Nanobody mutations against a RelE/ParE family toxin

The target is a type II toxin-antitoxin system RelE/ParE family toxin from Macrococcus bohemicus: MLYRITYSELAKQEIENIFNYIVYDLKNVKAAIDLRNNINRKFKSLKQFPYAYPIYKTQKDLEEEYRILVVNNYLLFYIVDDANKKISIERVIYRRKKLD

The starting binder is a nanobody of 119 residues: QVQLVESGGGLVQAGGTLKLSCAASGSISRLFQMAWYRQAPGKQRELVASIFIQGSTKYADSVKGRFTISKDNAENTLYLRMNSLKPEDTAVYYCKAAKFGILGDLEYWGQGTQVTVSS

Folding the sequences together gives this model.
Amino acid sequence: MLYRITYSELAKQEIENIFNYIVYDLKNVKAAIDLRNNINRKFKSLKQFPYAYPIYKTQKDLEEEYRILVVNNYLLFYIVDDANKKISIERVIYRRKKLD
Amino acid sequence: QVQLVESGGGLVQAGGTLKLSCAASGSISRLFQMAWYRQAPGKQRELVASIFIQGSTKYADSVKGRFTISKDNAENTLYLRMNSLKPEDTAVYYCKAAKFGILGDLEYWGQGTQVTVSS
Repeated sequence: MLYRITYSELAKQEIENIFNYIVYDLKNVKAAIDLRNNINRKFKSLKQFPYAYPIYKTQKDLEEEYRILVVNNYLLFYIVDDANKKISIERVIYRRKKLD
Repeated sequence: QVQLVESGGGLVQAGGTLKLSCAASGSISRLFQMAWYRQAPGKQRELVASIFIQGSTKYADSVKGRFTISKDNAENTLYLRMNSLKPEDTAVYYCKAAKFGILGDLEYWGQGTQVTVSS
């Protein structure tokens, strides 16, 4: 059974702002379509293998176990709700540096 | 909530010219894509031509060199100029508008206008 993916309200705003910038400010149709397609491709795999990506390690005391999915230059922080077969995208953040 | 109304269809002899218009209920300058589709009897709806927010265009192979898509942001109108019409161009022509969406485009469709090309 495949997990379903949802966005938190904050992550929804973050991804919308990213695409609004690419589409309306830059008018870069190719980049907008490519990023959407890359996200969808990664999400197809994530729905089947929700634990495939690394746990986000931080010194901060976080309430949930966050995992990081990388798409292009963006970090998608997500949590897995195994009881409800749900993946929640909690943040979408531009990566200033590539992760090692 | 984009409403689209097509006009300019009709009966024309082969080799003739028609100009279709699609009036939008709101601003088209921020629409990700607008397009013309057509559907002939017994066939599936097919793309004819599209224009993206930055002005790039695409055409079906069957209409390249004969049809021209354009838009007027000030009049919120999409156009299709059809030259050298052939009987196989006979179809209902539909206007489409699309807003960019994270999960896929949000699409809006007109009711269509009939184009009939006699031989």

The site is mostly helical. The binder's CDR1 and CDR2 loops meet the target around Val23, Tyr24 and Val29, while CDR3 lies against target Ile15, Glu16, Phe19 and Arg36. Numbering runs sequentially along each chain and follows no antibody scheme.

All structures and binding effects described here are predicted by computation, and none has been measured. Each trial mutates the reference, the best design so far, and is compared with it.

1. Problem: In CDR1, binder Phe32 rests against target Val23, Val29 and Ile33. What does F32A do? Solution: It is expected to help, and the mutant becomes the reference. Ala32 touches target Tyr24 instead. Binder Arg30 gains a hydrogen bond to the Tyr24 backbone and a salt bridge to target Asp25, and the backbone of binder Phe100 also bonds to Tyr24, though Phe100 and binder Phe52 lose some packing. Removing the ring probably lets the loops settle around Tyr24.

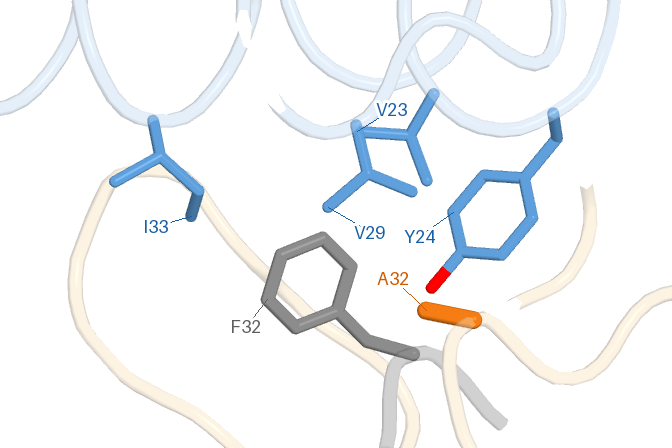
F32A beside target Val23, Tyr24, Val29 and Ile33, with the old side chain gray, the new one orange and target residues blue. The close-ups each come from a single predicted structure, whose polar contacts are dashed; the text counts only contacts that most of the models share.

2. Problem: Binder Leu31 only grazes target Tyr24. How does L31N fare? Solution: The mutant is predicted to bind far worse, and no reliable pose emerges. So slight a contact does not explain the loss. The leucine may help shape CDR1 in a way that polar asparagine cannot.

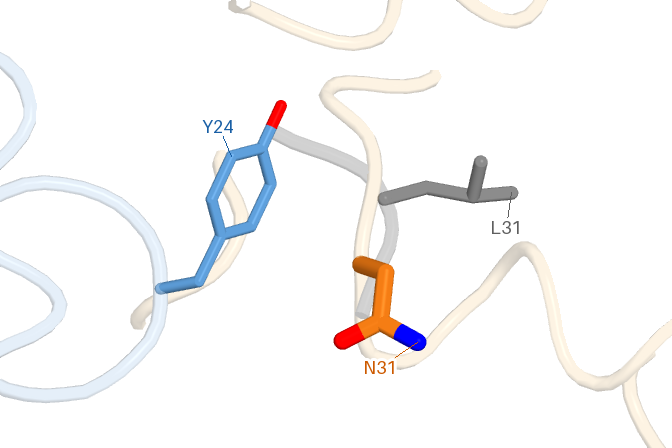
L31N near target Tyr24, with the variant overlaid on the earlier pose.

3. Problem: In CDR2, binder Gln54 lies against target Lys27 and Val29. What follows from Q54Y? Solution: Predicted affinity is much lower, and the binder cannot be placed with confidence. This spot may have too little room for a large, rigid ring.

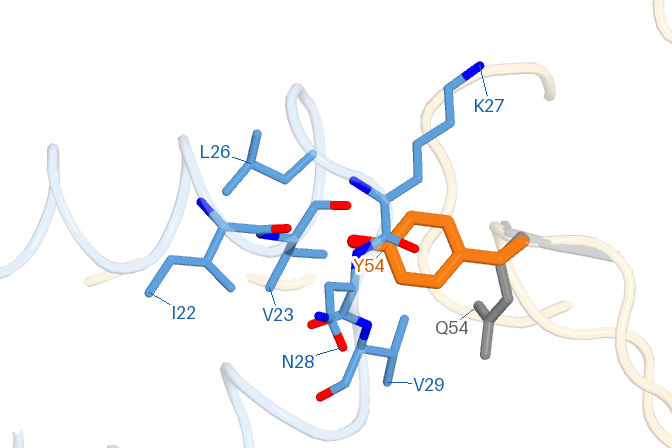
Q54Y near target Val23, Lys27 and Val29, with the variant overlaid on the earlier pose.

4. Problem: In CDR3, binder Ile102 contacts target Ile15, Glu16, Phe19 and Arg36. What is the effect of I102F? Solution: The mutant is a better predicted binder and takes over as the reference. Phe102 keeps Ile15, Phe19 and Arg36, reaches target Ile39, and trades packing on Glu16 for a backbone hydrogen bond. Binder Leu103 now touches target Lys12 and Glu16, bonding to the latter through its backbone. The ring likely fills this largely hydrophobic patch more completely.

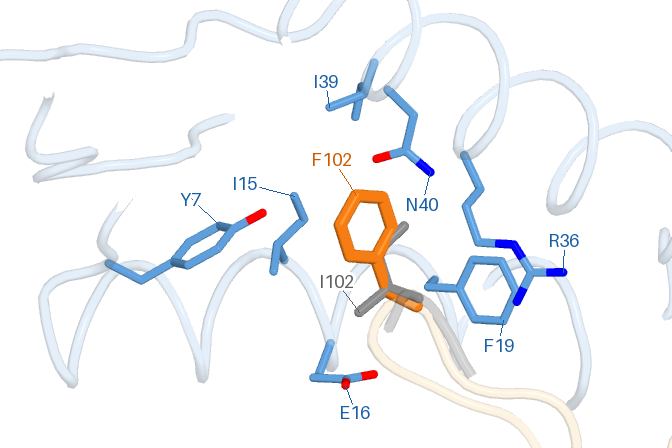
I102F among target Ile15, Glu16, Phe19, Arg36 and Ile39.

5. Problem: Binder Phe102 sits among target Ile15, Phe19, Arg36 and Ile39, with its backbone bonded to Glu16. What happens with F102E? Solution: It is expected to hurt badly, leaving no trustworthy pose. Glutamate could in principle pair with Arg36, but putting a charge among nonpolar residues and close to Glu16 probably costs more.

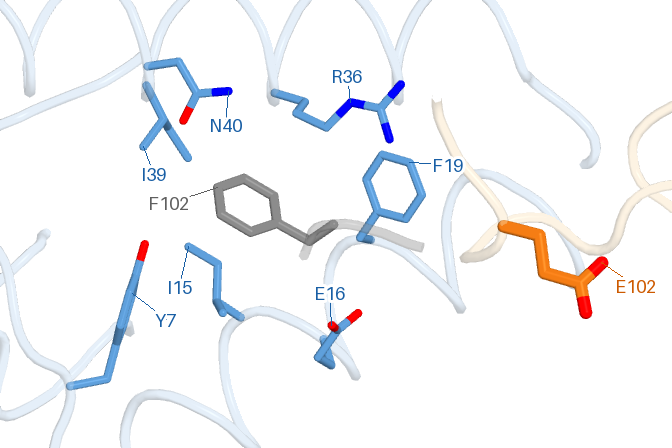
F102E near target Ile15, Glu16, Phe19, Arg36 and Ile39, with the variant overlaid on the earlier pose.

6. Problem: Binder Ile53 leans on target Tyr24 and Lys27. How does I53V compare? Solution: Predicted affinity is far lower. Val53 retains Lys27 but no longer reaches Tyr24, and binder Arg30 loses its hydrogen bond to the Tyr24 backbone. Valine is just one carbon smaller, which suggests that the fit against the tyrosine is exacting.

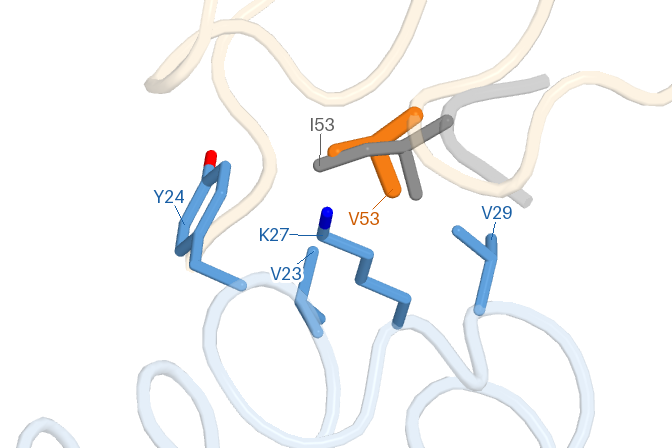
I53V beside target Tyr24 and Lys27.

7. Problem: Binder Arg30 lies along target Tyr24, hydrogen-bonds to its backbone and forms a salt bridge with target Asp25. What does R30L change? Solution: The mutant is a poorer predicted binder. Leu30 merely brushes Tyr24. Its side chain can supply neither the hydrogen bond nor the salt bridge, which likely accounts for the decline.

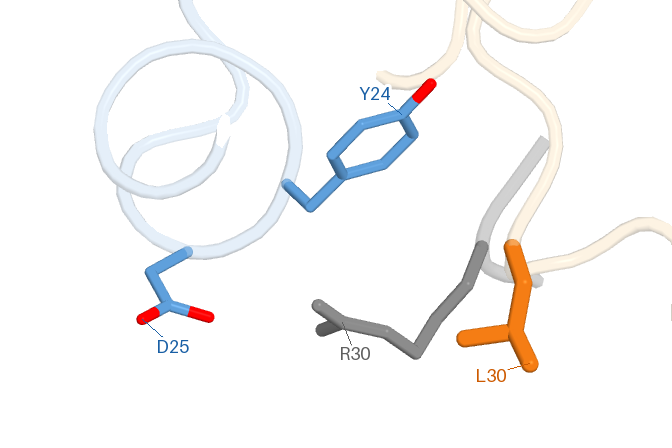
R30L beside target Tyr24 and Asp25.

8. Problem: Binder Ala32 touches target Tyr24. What comes of A32L? Solution: The mutant is predicted to bind much worse and has no dependable pose. Both leucine and phenylalanine trail alanine here, so bulk at this position probably keeps the binder from seating closely.

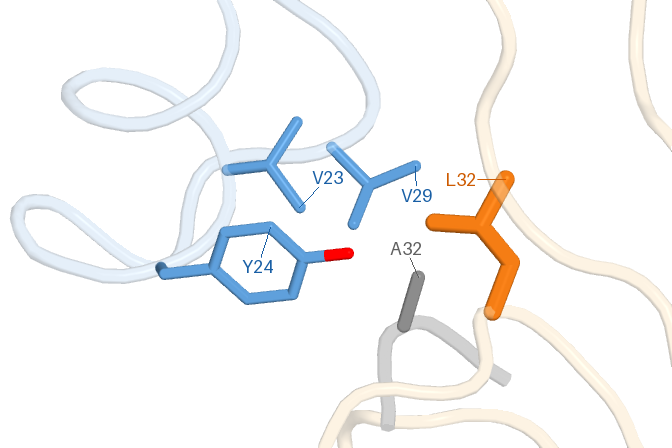
A32L near target Val23, Tyr24 and Val29.

9. Problem: In the current reference, binder Gln54 makes only light contact with target Lys27 and Val29. How does Q54K perform? Solution: It is expected to hurt considerably. Lys54 just skims Lys27 and leaves Val29. Such faint contacts explain little, but a longer side chain may fit poorly, and its positive charge may be repelled by Lys27.

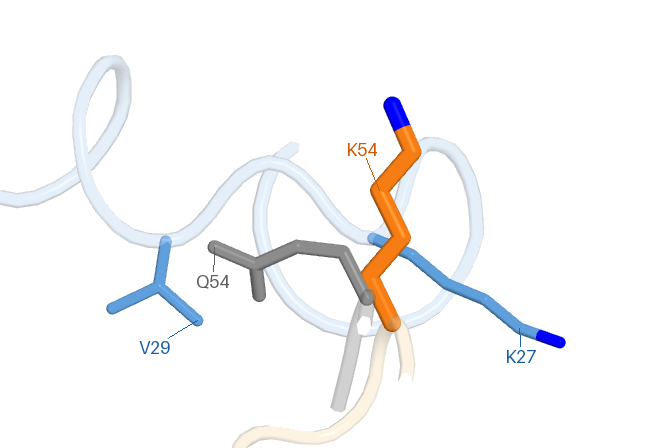
Q54K beside target Lys27 and Val29.

10. Problem: Binder Leu103 contacts target Tyr7, Lys12 and Glu16, and its backbone hydrogen-bonds to Glu16. What does L103F bring? Solution: Predicted affinity is higher, and this mutant is the new reference. Phe103 keeps the same neighbors and adds target Ile15, although the backbone bond disappears. The broader ring seems to repay that loss by covering more nonpolar surface.

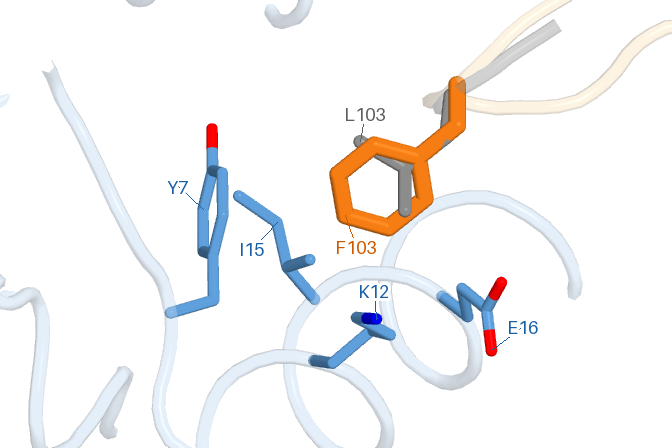
L103F among target Tyr7, Lys12, Ile15 and Glu16.

11. Problem: Binder Gln54 now rests on target Lys27. What is the result of Q54R? Solution: The mutant is a far poorer predicted binder, even though Arg54 hydrogen-bonds to the Lys27 backbone. Tyrosine, lysine and arginine all reach farther than glutamine, so crowding is a plausible common cause. Charge repulsion may add to it for the two basic residues.

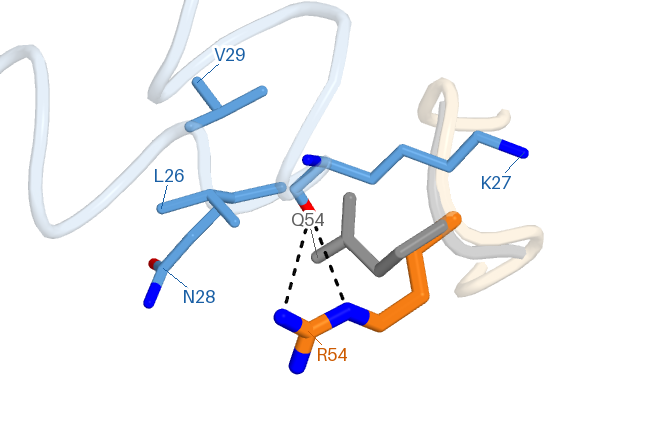
Q54R beside target Leu26, Lys27, Asn28 and Val29.

12. Problem: Binder Ile53 still contacts target Tyr24 and Lys27. What does I53V do now that Phe103 is in place? Solution: Once more, the mutant is predicted to bind far worse. Val53 keeps only Lys27, and a new contact between binder Phe100 and target Ile33 does not compensate. The lost Tyr24 contact is common to both valine trials, making it the likely cause.

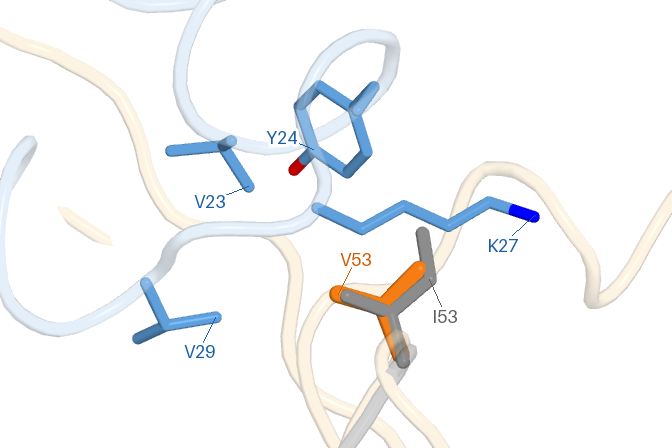
I53V near target Val23, Tyr24, Lys27 and Val29.

13. Problem: Binder Gly101 hydrogen-bonds through its backbone to target Arg36. How does G101F turn out? Solution: Predicted affinity is about the same, so the reference keeps its glycine. Phe101 preserves the bond and lies against target Glu16, while binder Phe103 loses that residue and binder Phe100 gains target Ile33. There appears to be room for a ring, but the gains and losses may cancel.

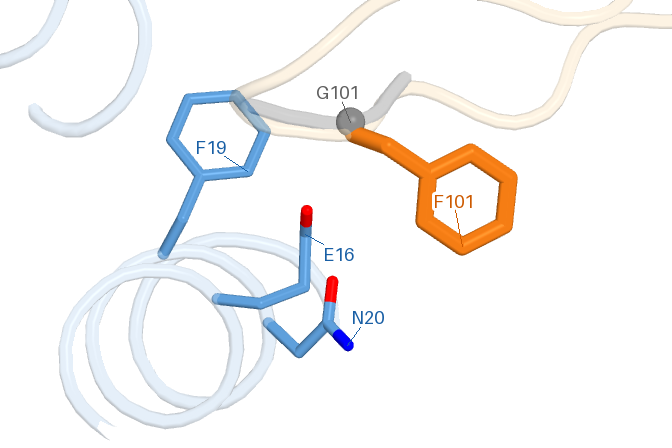
G101F near target Glu16, Phe19 and Asn20.

14. Problem: Binder Ile53 spans target Tyr24 and Lys27. What happens with I53F? Solution: It is expected to hurt greatly. Phe53 keeps Tyr24 but exchanges Lys27 for target Val23, and binder Ala32 loses touch with Tyr24. Since a smaller and a larger residue both do poorly, the site seems to need isoleucine's particular shape.

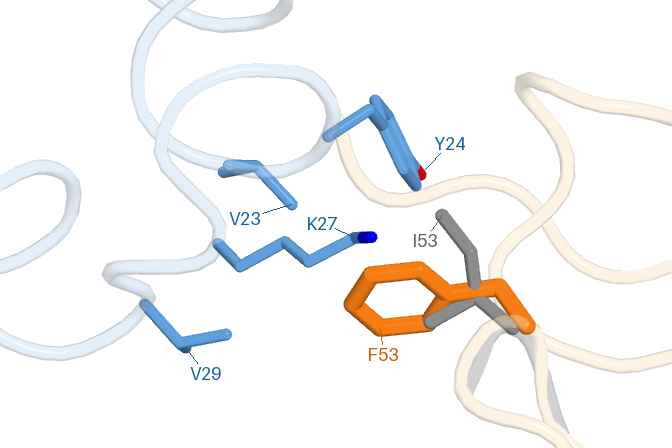
I53F near target Val23, Tyr24, Lys27 and Val29, with the old binder overlaid on the new pose.

15. Problem: Binder Phe102 is surrounded by target Ile15, Phe19, Arg36 and Ile39. What does F102W do? Solution: The mutant is predicted to bind about equally well, and Phe102 stays. Trp102 holds the same contacts and adds a hydrogen bond to target Tyr7. Either ring apparently covers the patch, and the extra bond may do little more than replace one made with water.

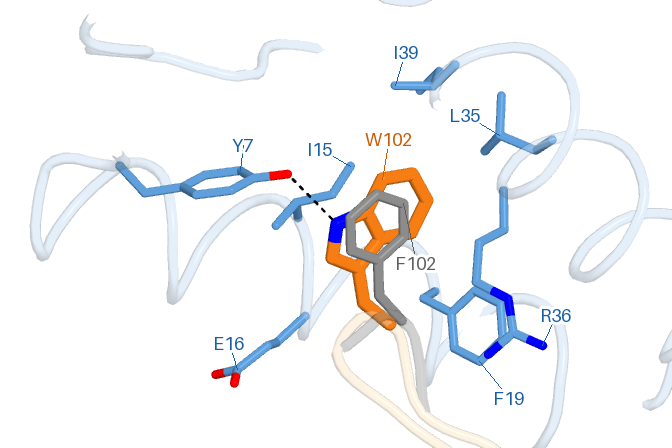
F102W among target Tyr7, Ile15, Phe19, Arg36 and Ile39.

16. Problem: Binder Leu31 has only a glancing contact with target Tyr24. What is the effect of L31K? Solution: Predicted affinity is much lower, with no convincing pose. The contacts again offer no explanation. The similar result with asparagine suggests that CDR1 depends on a hydrophobic residue here.

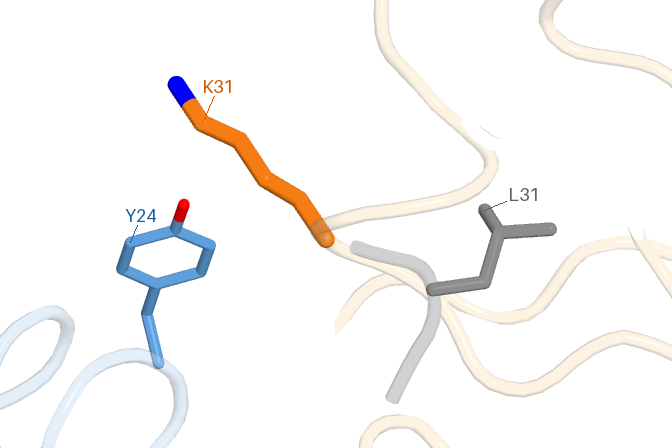
L31K near target Tyr24.

17. Problem: The backbone of binder Gly101 bonds to target Arg36. How does G101P fare? Solution: The mutant is a much poorer predicted binder. The Arg36 bond survives and the backbone of binder Phe103 gains one to target Glu16, but binder Phe100 comes away from target Phe19. Phenylalanine is tolerated at position 101, so proline's backbone constraint is a likelier cause than its size.

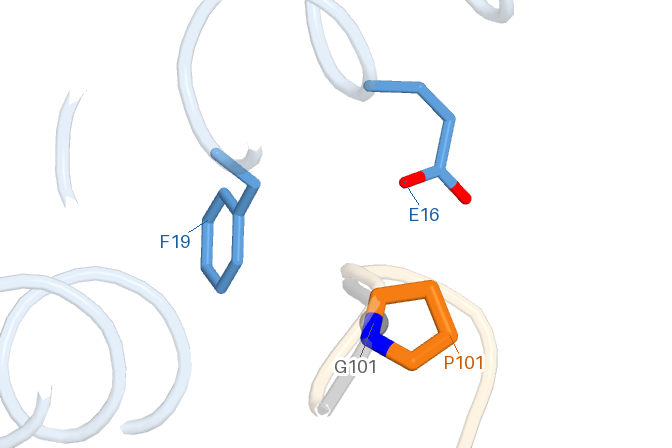
G101P near target Glu16 and Phe19.

The best design overall is the reference from trial 10, carrying F32A/I102F/L103F. It is predicted to bind far better than the starting nanobody, and its interface is modelled with confidence.

Its sequence is: QVQLVESGGGLVQAGGTLKLSCAASGSISRLAQMAWYRQAPGKQRELVASIFIQGSTKYADSVKGRFTISKDNAENTLYLRMNSLKPEDTAVYYCKAAKFGFFGDLEYWGQGTQVTVSS

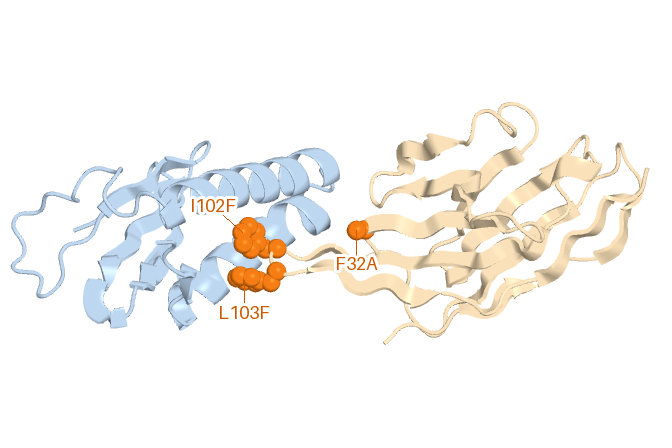
The whole final complex, with the target pale blue, the binder pale orange and the side chains that differ from the start shown as orange spheres.

The predictions favor aromatic side chains in CDR3: phenylalanine or tryptophan at binder position 102, against target Ile15, Phe19, Arg36 and Ile39, and phenylalanine at 103, against target Tyr7, Lys12, Ile15 and Glu16. Position 101 accepts glycine or phenylalanine while its backbone bonds to Arg36. Binder Phe52 on target Val29, binder Phe100 on target Phe19 and Val29, and the salt bridge from binder Asp105 to Arg36 also contribute contacts, though no trial mutates them.

Around target Tyr24, Asp25 and Lys27, the predictions favor a precise fit: arginine at binder position 30 for its hydrogen bond and salt bridge, hydrophobic leucine at 31, small alanine at 32, isoleucine at 53 and neutral glutamine at 54. They argue against leucine at 30, polar residues at 31, bulk at 32, resizing 53, larger or basic residues at 54, proline at 101 and a negative charge at 102.